Sequence changes in a minibinder against trans-aconitate 2-methyltransferase

The target was trans-aconitate 2-methyltransferase from Actinomycetes.

Target sequence: MPGHLDLLPALVARVRPGGVLALTVPGNFGEPSHTLRREIAGQPRYAAHLEGIASPSSHDPGDYLRVLTGAGCVVDAWETTYLHVLDPDGEDTDPVFTWVSATGARPTLQALPEGLREDFAAEFRATLREAYPRTGAGVVLPFRRVFAVARRAQDEGERIP

Starting binder sequence: MKEDEDVDFLFVIDTGFGLKEKRVSKEKLSELVGSNDSTEEFRKKFEKFFKEFAEEFDELLNL

Modelled complex:
């Protein structure tokens, strides 16, 4: 499979000259919510069931800037880290697990047989509680996102009449 | 004769499971691109606009 960045020139080509391609991707793959999942998933008993599961990643704003500029665009690329405050009422022992089990961890959990899934989840909950302790506001989950906005250059033949 | 794409604004969201796309009208584009916006003002407007569309892709509301 070509990398994520290799797809960008084709996406630019789908936008008319003078038009805009805008994108955003998660950039939080270095957070414990992802690294702990990958670490646990690497244990031999789990890994055998997970060979087909993609491990998503993304690039830094400078990478999107470089590739999109090379595709003939004027580019603005940046990142923002949002702080999600989970379970402020204290009703969930494992609010980060609840979050990720519905999102980024769902493919891993669904691929495991029931007994292994329960074992995986128990270990994952324990490590997430340690990595994301409860505060006075709730459980804080940082979420970095990467953004790029690219305006495609005008062709000479496509000038406004 | 190849037909030109009539896309003024293409949103692309990586969901971790693939790319999702949204075509956006010229009216929405003009709302985002103010002629006098600073870079910072533009970025804030874009992030706000983007969150509004993230609701269409349920998976992203929780990211």
């Amino acid at each position: 499979m070509p990398g994520h960045l290799d797809l960008l020139p084709a996406l630019v080509a789908r936008v008319r000259p003078g038009g805009v391609l805008a994108l955003t991707v998660p950039g939080n793959f270095g957070e414990p919510s992802h690294t702990l999942r990958r670490e646990i998933a690497g244990q031999p008993r789990y890994a055998a069931h997970l060979e087909g599961i993609a491990s998503p990643s993304s690039h830094d704003p400078g990478d999107y800037l470089r590739v999109l500029t090379g595709a003939g665009c004027v580019v603005d690329a940046w990142e923002t880290t949002y702080l999600h405050v989970l379970d402020p009422d204290g009703e969930d022992t494992d609010p980060v697990f609840t979050w990720v089990s519905a999102t980024g961890a769902r493919p891993t959990l669904q691929a495991l047989p029931e007994g292994l899934r329960e074992d995986f989840a128990a270990e994952f909950r324990a490590t997430l509680r340690e990595a994301y302790p409860r505060t006075g506001a709730g459980v804080v989950l940082p979420f970095r996102r990467v953004f790029a906005v690219a305006r495609r250059a005008q062709d000479e033949g496509e000038r406004i009449p | 004769m190849k037909e030109d794409e009539d896309v003024d604004f293409l949103f692309v969201i990586d969901t971790g499971f693939g790319l999702k796309e949204k075509r956006v009208s010229k009216e929405k584009l003009s709302e985002l691109v103010g002629s006098n916006d600073s870079t910072e003002e533009f970025r804030k407007k874009f992030e706000k606009f983007f969150k509004e569309f993230a609701e269409e892709f349920d998976e992203l509301l929780n990211l």

All structures and outcomes described here were computed rather than measured, and real binding may differ.

Trial 1 used the starting binder as the template, meaning the best design so far. It put glutamate in place of loop residue Val7, tryptophan in place of first-strand Leu10, phenylalanine in place of loop residue Gly16 and tryptophan in place of second-helix Lys51. These had respectively met the target's Arg16 backbone, Val15 and Leu21, Pro56 (faintly), and Tyr82. The replacements appeared to have little effect on predicted binding, and the template was kept. The new aromatic rings reached target residues including Arg14, Phe29 and Phe143, but the backbone hydrogen bond to target Arg16 was lost, so gains and losses may have cancelled.

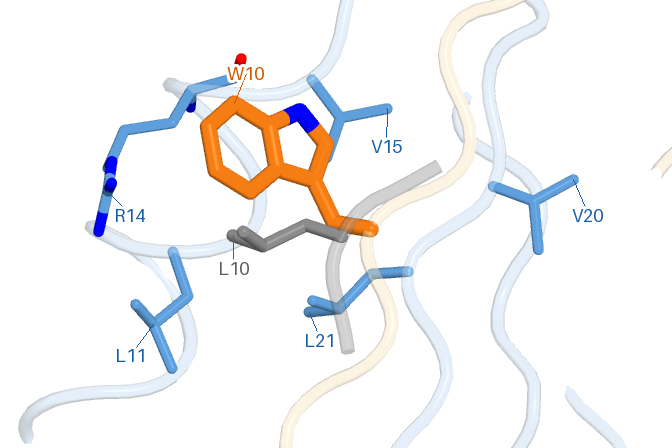
Tryptophan (orange) in place of Leu10 (gray), with target Arg14, Val15 and Leu21 (blue). In every panel, a dashed line is a polar contact in that particular model; a bond that most other predictions lack is treated as absent in the text.

Trial 2 put tryptophan in place of Phe42 and valine in place of Glu47, both in the second helix, and histidine in place of loop residue Glu59. Phe42 had touched target Val149, Glu47 had hydrogen-bonded to target Trp78, Thr80 and Tyr82, and Glu59 had paired with target Arg106. The model suggested a less potent binder, and the template stayed. Trp42 met target Arg151 instead, His59 had no steady partner, and Val47 touched only Trp78. Valine's side chain cannot hydrogen-bond, a plausible contributor to the loss.

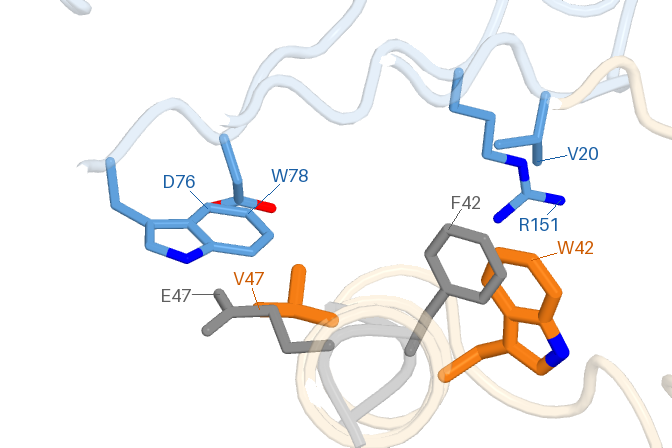
Valine in place of Glu47 and tryptophan in place of Phe42, with the old binder overlaid on the new pose, near target Trp78 and Arg151.

Trial 3 put proline in place of both Asp6 and Val7, phenylalanine in place of first-strand Asp14 and methionine in place of second-helix Phe50. Asp6 had lacked a steady partner, Val7 had bonded to the target's Arg16 backbone, Asp14 had hydrogen-bonded to target His4, and Phe50 had touched target Thr24, Arg145 and Phe147. The predicted effect on binding was favorable, and this design became the template. Pro6 rested against target Arg16, Pro7 preserved the backbone bond, and Met50 retained Thr24 and Phe147. Phe14 settled among target His4, Leu8, Leu23 and Val25, a largely nonpolar patch that probably suited a ring better than a charge.

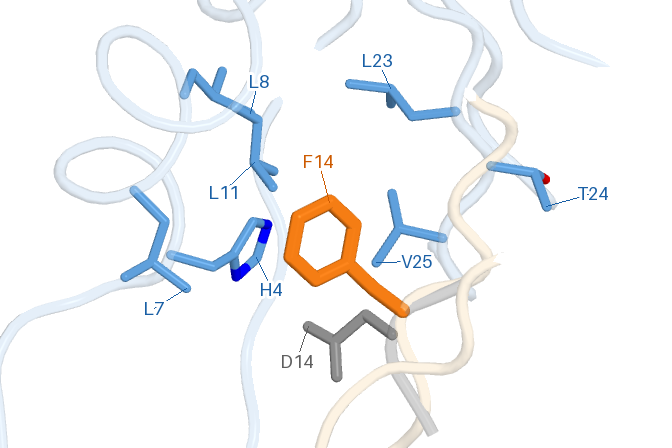
Phenylalanine in place of Asp14, with target His4, Leu8, Leu23 and Val25.

Trial 4 put valine in place of first-strand Phe9, glutamate in place of loop residue Phe17 and tryptophan in place of Leu61 in the terminal loop. On the target, Phe9 had touched Val20 and Ala22, Phe17 had touched Pro107, and Leu61 had grazed Arg145. The likely effect was stronger modelled binding, and all were carried forward. Val9 kept only Val20 and Glu17 had no steady contact, while Trp61 lay against target Phe143 and Arg145. A broad indole ring suits both aromatic and arginine neighbors, which may have outweighed the lost contacts.

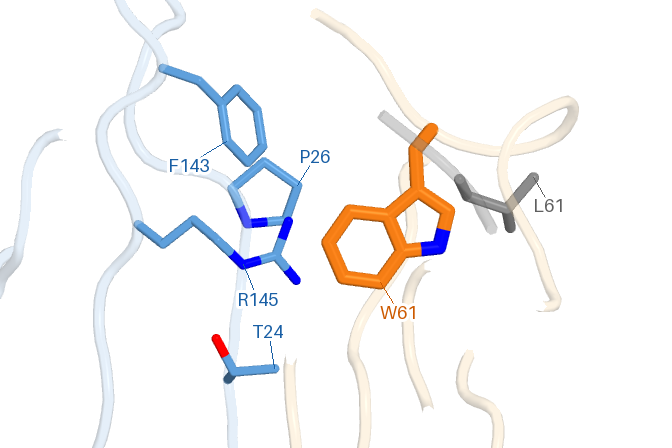
Tryptophan in place of Leu61, with target Phe143 and Arg145.

Trial 5 put aspartate in place of Phe14, which had covered the target's Leu8 and Leu23 patch, and leucine in place of second-helix Ala54, which had no steady contact. Predicted binding was lower, so neither was kept. Asp14 retained its backbone bond to target Thr24 but lost His4, Leu8 and Leu23, and Leu54 only brushed target Arg145. Uncovering the patch was the likelier cause.

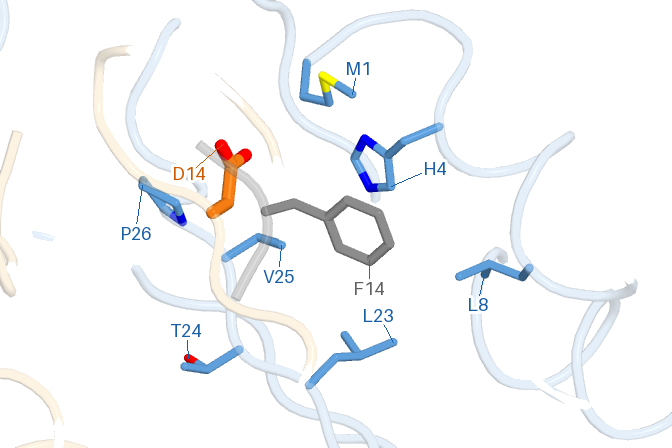
Aspartate in place of Phe14, with target Leu8, Leu23, Val25 and Pro26.

Trial 6 again put aspartate in place of Phe14 at that patch, now with tyrosine in place of Lys51, which no longer had a steady partner. The pair was flagged for a possible loss of predicted affinity and was dropped. Tyr51 found no partner either, and Asp14 again lost the target's leucines. The shared replacement pointed to the missing ring as the cause.

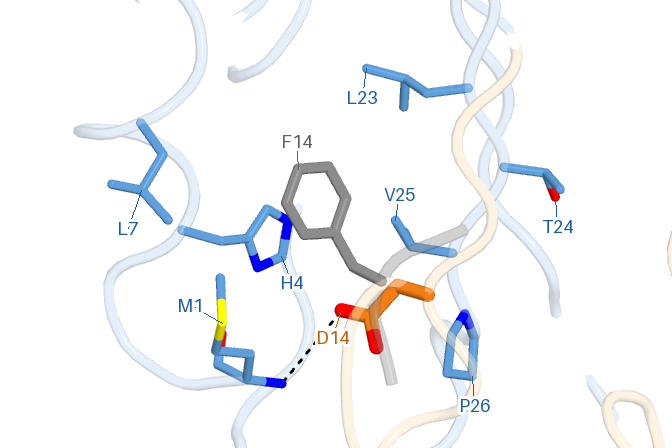
Aspartate in place of Phe14, with target His4, Leu23 and Val25.

Trial 7 put leucine in place of first-strand Phe11, which had touched target Ala22, and in place of second-helix Phe49, which had no steady target contact. The replacements appeared to improve predicted binding and entered the template. Binder Leu11 scarcely reached Ala22 and Leu49 stayed off the interface, but the binder's terminal loop gained polar contacts with target His84, Arg106 and Arg145. Local contacts did not explain the gain, which may have come from repacking within the binder.

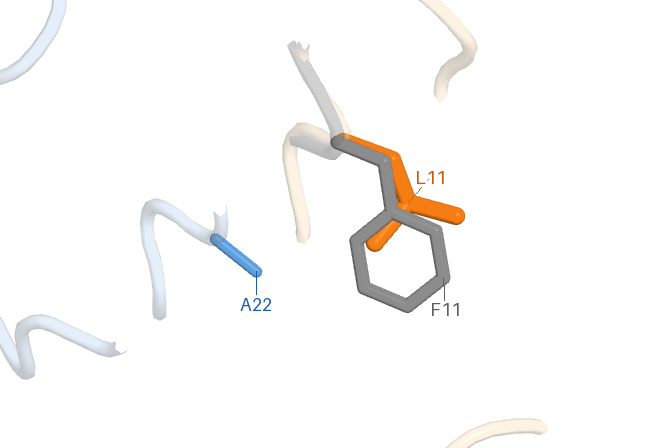
Leucine in place of Phe11, with target Ala22.

Trial 8 put aspartate in place of Pro6, which had touched and hydrogen-bonded to target Arg16, and leucine in place of second-helix Arg43, which had paired with target Asp76 and leaned on Trp78. The binder was predicted to be less potent, and the template stood. Asp6 still touched Arg16, without the hydrogen bond. Leu43 stayed beside Asp76 and Trp78 but could not form a salt bridge, which may have mattered.

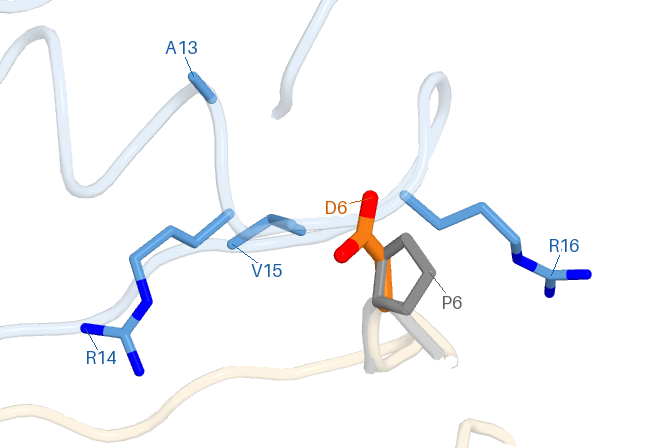
Aspartate in place of Pro6, with target Arg14, Val15 and Arg16.

Trial 9 put glutamate in place of first-helix Lys26, methionine in place of second-helix Phe46 and arginine in place of Glu59. Lys26 had no steady contact, Phe46 had touched target Ala22, Trp78, Phe147 and Val149, and Glu59 had paired with target Arg106. The computed effect on binding was favorable, and all were adopted. Glu26 formed salt bridges with target Arg16 and Arg151, while Met46 kept Trp78 and Val149. The new charge pairing probably outweighed any repulsion between Arg59 and target Arg106.

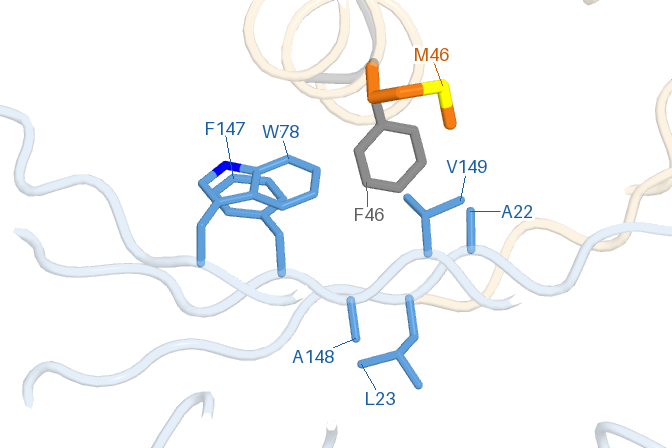
Methionine in place of Phe46, with target Ala22, Trp78, Phe147 and Val149.

Trial 10 put isoleucine in place of Leu11, alanine in place of second-strand Leu19, histidine in place of first-helix Leu29 and glutamate in place of Met50. The leucines had only grazed the target, whereas Met50 had rested on its Ala22, Leu23 and Thr24. The likely effect was much weaker modelled binding, and the template was retained. The binder could not be placed with confidence, so its contacts were unknown. A buried charge at position 50 or a disturbed binder core could have been responsible.

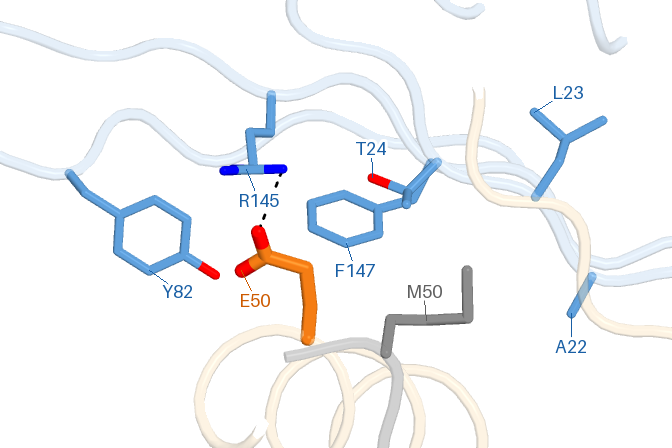
Glutamate in place of Met50, with target Ala22, Leu23 and Thr24.

Trial 11 put serine in place of loop residue Thr15 and glutamate in place of second-strand Arg23, neither of which had steadily touched the target. Predicted binding was higher, and this became the template. Both new residues stayed off the interface, leaving the gain without a direct explanation. Elsewhere, binder Leu10 shifted from target Val15 to Arg14, and Arg59 bonded to the target's Ala102 backbone.

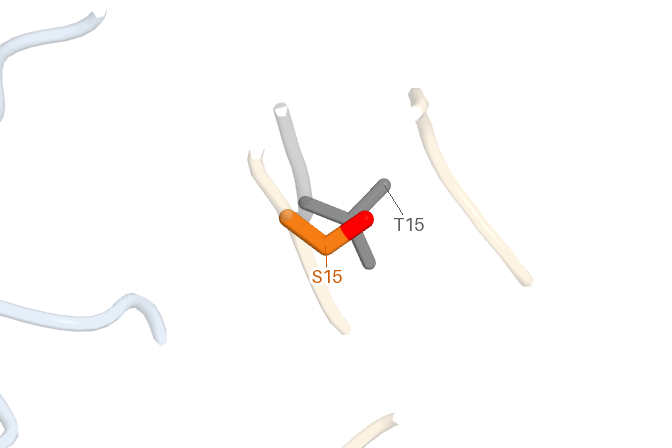
Serine in place of Thr15, with no target residue near enough to draw.

Trial 12 put tryptophan in place of Val12, serine in place of Ile13 and threonine in place of Phe14, along the first strand, and arginine in place of Phe42. These had respectively touched the target's Leu11, Thr24, nonpolar patch and Val149. The set was flagged for a possible drop in predicted affinity and was not kept. Trp12 reached target His4 and Leu23, Ser13 hydrogen-bonded to Thr24, and Arg42 paired with Asp76. Thr14, however, touched only Val25 and lost its backbone bond to Thr24, which may have cost more than was gained.

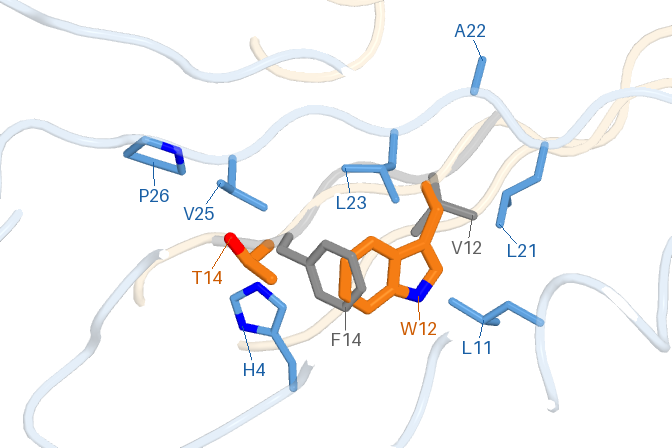
Tryptophan in place of Val12 and threonine in place of Phe14, with target His4, Leu11, Leu23 and Val25.

Trial 13 put methionine in place of Phe14 at the patch and phenylalanine in place of terminal Leu63, which had touched target Thr103. The replacements appeared to impair predicted binding, and the template stayed. Met14 covered much of the patch but missed target Leu23, while Phe63 moved to a surface including target Pro26, Phe29 and His34. Contacts alone did not explain the loss, though a flexible chain may have fitted the patch less well than a ring.

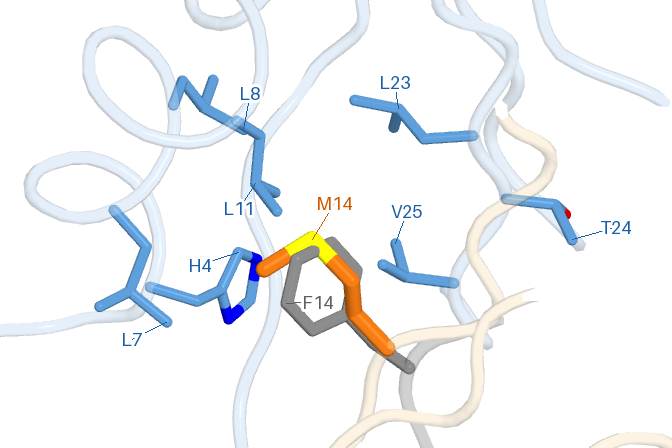
Methionine in place of Phe14, with target His4, Leu8, Leu11 and Leu23.

Trial 14 put phenylalanine in place of binder Leu11, which had grazed target Ala22, and leucine in place of Phe42, which had touched target Val149. The model rendered the binder far less potent, and both were discarded. Phe11 regained Ala22 and Leu42 touched target Val20 and Val149, but Glu26 lost its salt bridges. Altered packing may have shifted the binder away from the target's arginines.

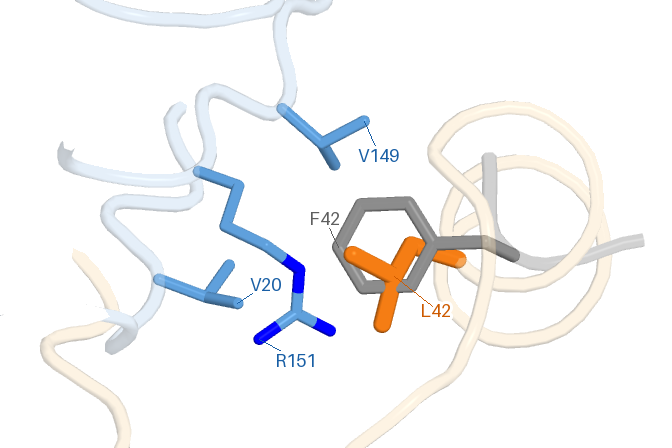
Leucine in place of Phe42, with the old binder overlaid on the new pose, near target Val20, Val149 and Arg151.

Trial 15 put arginine in place of Pro7, which had met target Val15 and Arg16, and tyrosine in place of Trp61, which had lain against target Tyr82, Arg145 and Phe147. The predicted effect on binding was strongly detrimental, and the template was unchanged. Arg7 brought a like charge near target Arg14, and Tyr61 left the tryptophan's site, only brushing target Gly104. Both repulsion and a displaced terminal loop may have contributed.

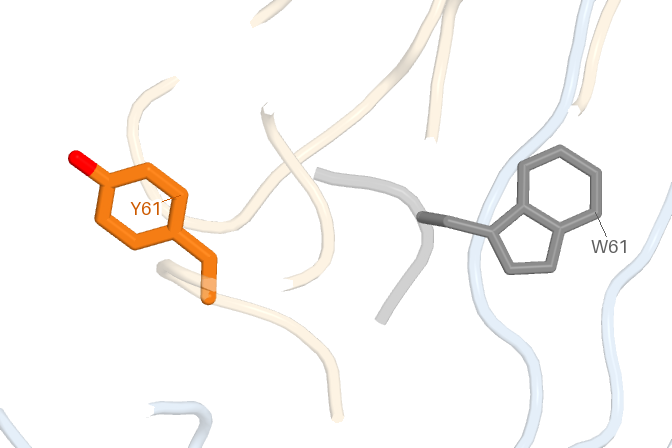
Tyrosine in place of Trp61, with the old binder overlaid on the new pose and no target residue near enough to draw.

Trial 16 put alanine in place of Pro6, which had touched target Arg16, and arginine in place of Phe42, which had touched target Val149. Modelled binding was neither clearly stronger nor weaker, so the template stayed. Ala6 kept the Arg16 contact and Arg42 had no steady partner, suggesting that neither the proline ring nor the Val149 contact from position 42 was essential.

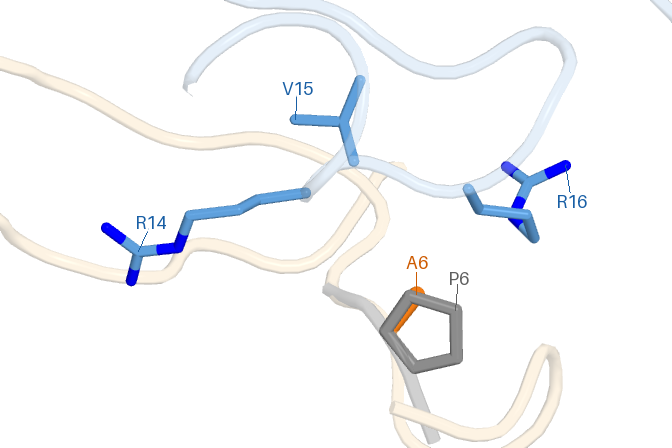
Alanine in place of Pro6, with target Arg14, Val15 and Arg16.

Trial 17 put alanine in place of binder Leu11, leucine in place of Ile13 and histidine in place of Phe14, which had respectively grazed target Ala22, touched Thr24 and covered the patch. Predicted binding was much lower, and none was kept. Ala11 and Leu13 retained similar contacts, but His14 lost target Leu8 and Leu23. A smaller, polar ring probably suited the patch poorly, and alanine may also have loosened the binder's core.

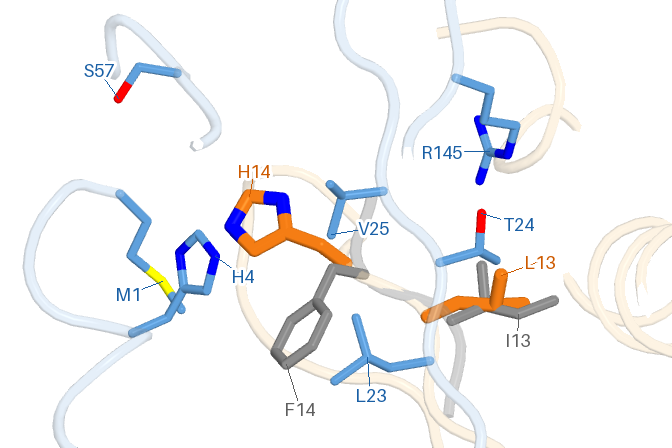
Histidine in place of Phe14 and leucine in place of Ile13, with target His4, Thr24 and Val25.

Trial 18 put glutamine in place of loop residue Asp8, which had paired with target Arg16, threonine in place of Phe14 at the patch, and tyrosine in place of Met46, which had touched target Trp78 and Val149. The set was flagged for a possible large loss of predicted affinity, and the template stood. Tyr46 added target Ala22, but Gln8 exchanged the salt bridge for a hydrogen bond and Thr14 lost target Leu8 and Leu23. Those losses probably dominated.

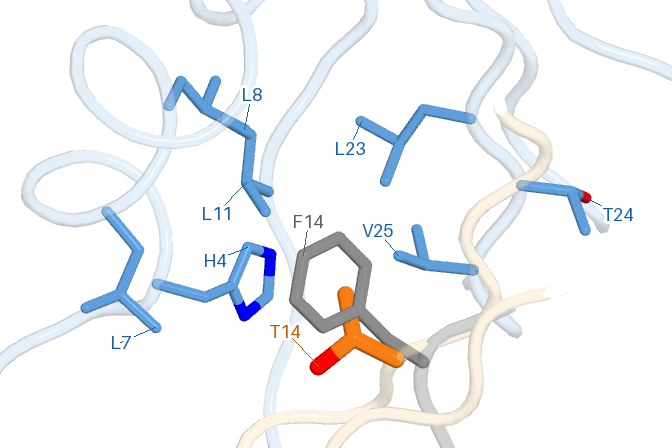
Threonine in place of Phe14, with target His4, Leu8, Leu23 and Val25.

The best design was the template from trial 11, which combined the replacements of trials 3, 4, 7, 9 and 11. It was predicted to bind far better than the starting binder, with a confidently modelled interface.

Final binder sequence: MKEDEPPDVLLVIFSGEGLKEKEVSEEKLSELVGSNDSTEEFRKKMEKLMKEFAEEFDRLWNL

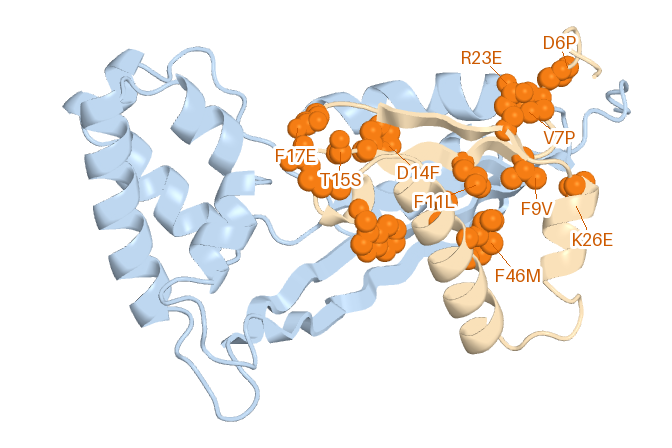
The final complex, with the target pale blue, the binder pale orange and side chains that differ from the start as orange spheres.

Because replacements always came in groups, preferences at single positions remained inferences. The predictions favored a binder strand paired with the target's Val20 to Thr24 strand through backbone bonds at positions 8, 10, 12 and 14. They most consistently favored phenylalanine at 14, over the target's Leu8 and Leu23 patch, as every design with aspartate, threonine, methionine or histidine there fared worse. They also favored acidic residues at 8, 21 and 26 facing target Arg14, Arg16 and Arg151, with Arg43 opposite target Asp76 and Glu47 bonding to target Trp78, Thr80 and Tyr82. Nonpolar support came from methionines at 46 and 50, leucine at 11 and tryptophan at 61 against target Arg145. Positions 6 and 42 tolerated some change. The predictions argued against positive charge near target Arg14, a charge at position 50, and giving up established polar contacts merely to add nonpolar ones.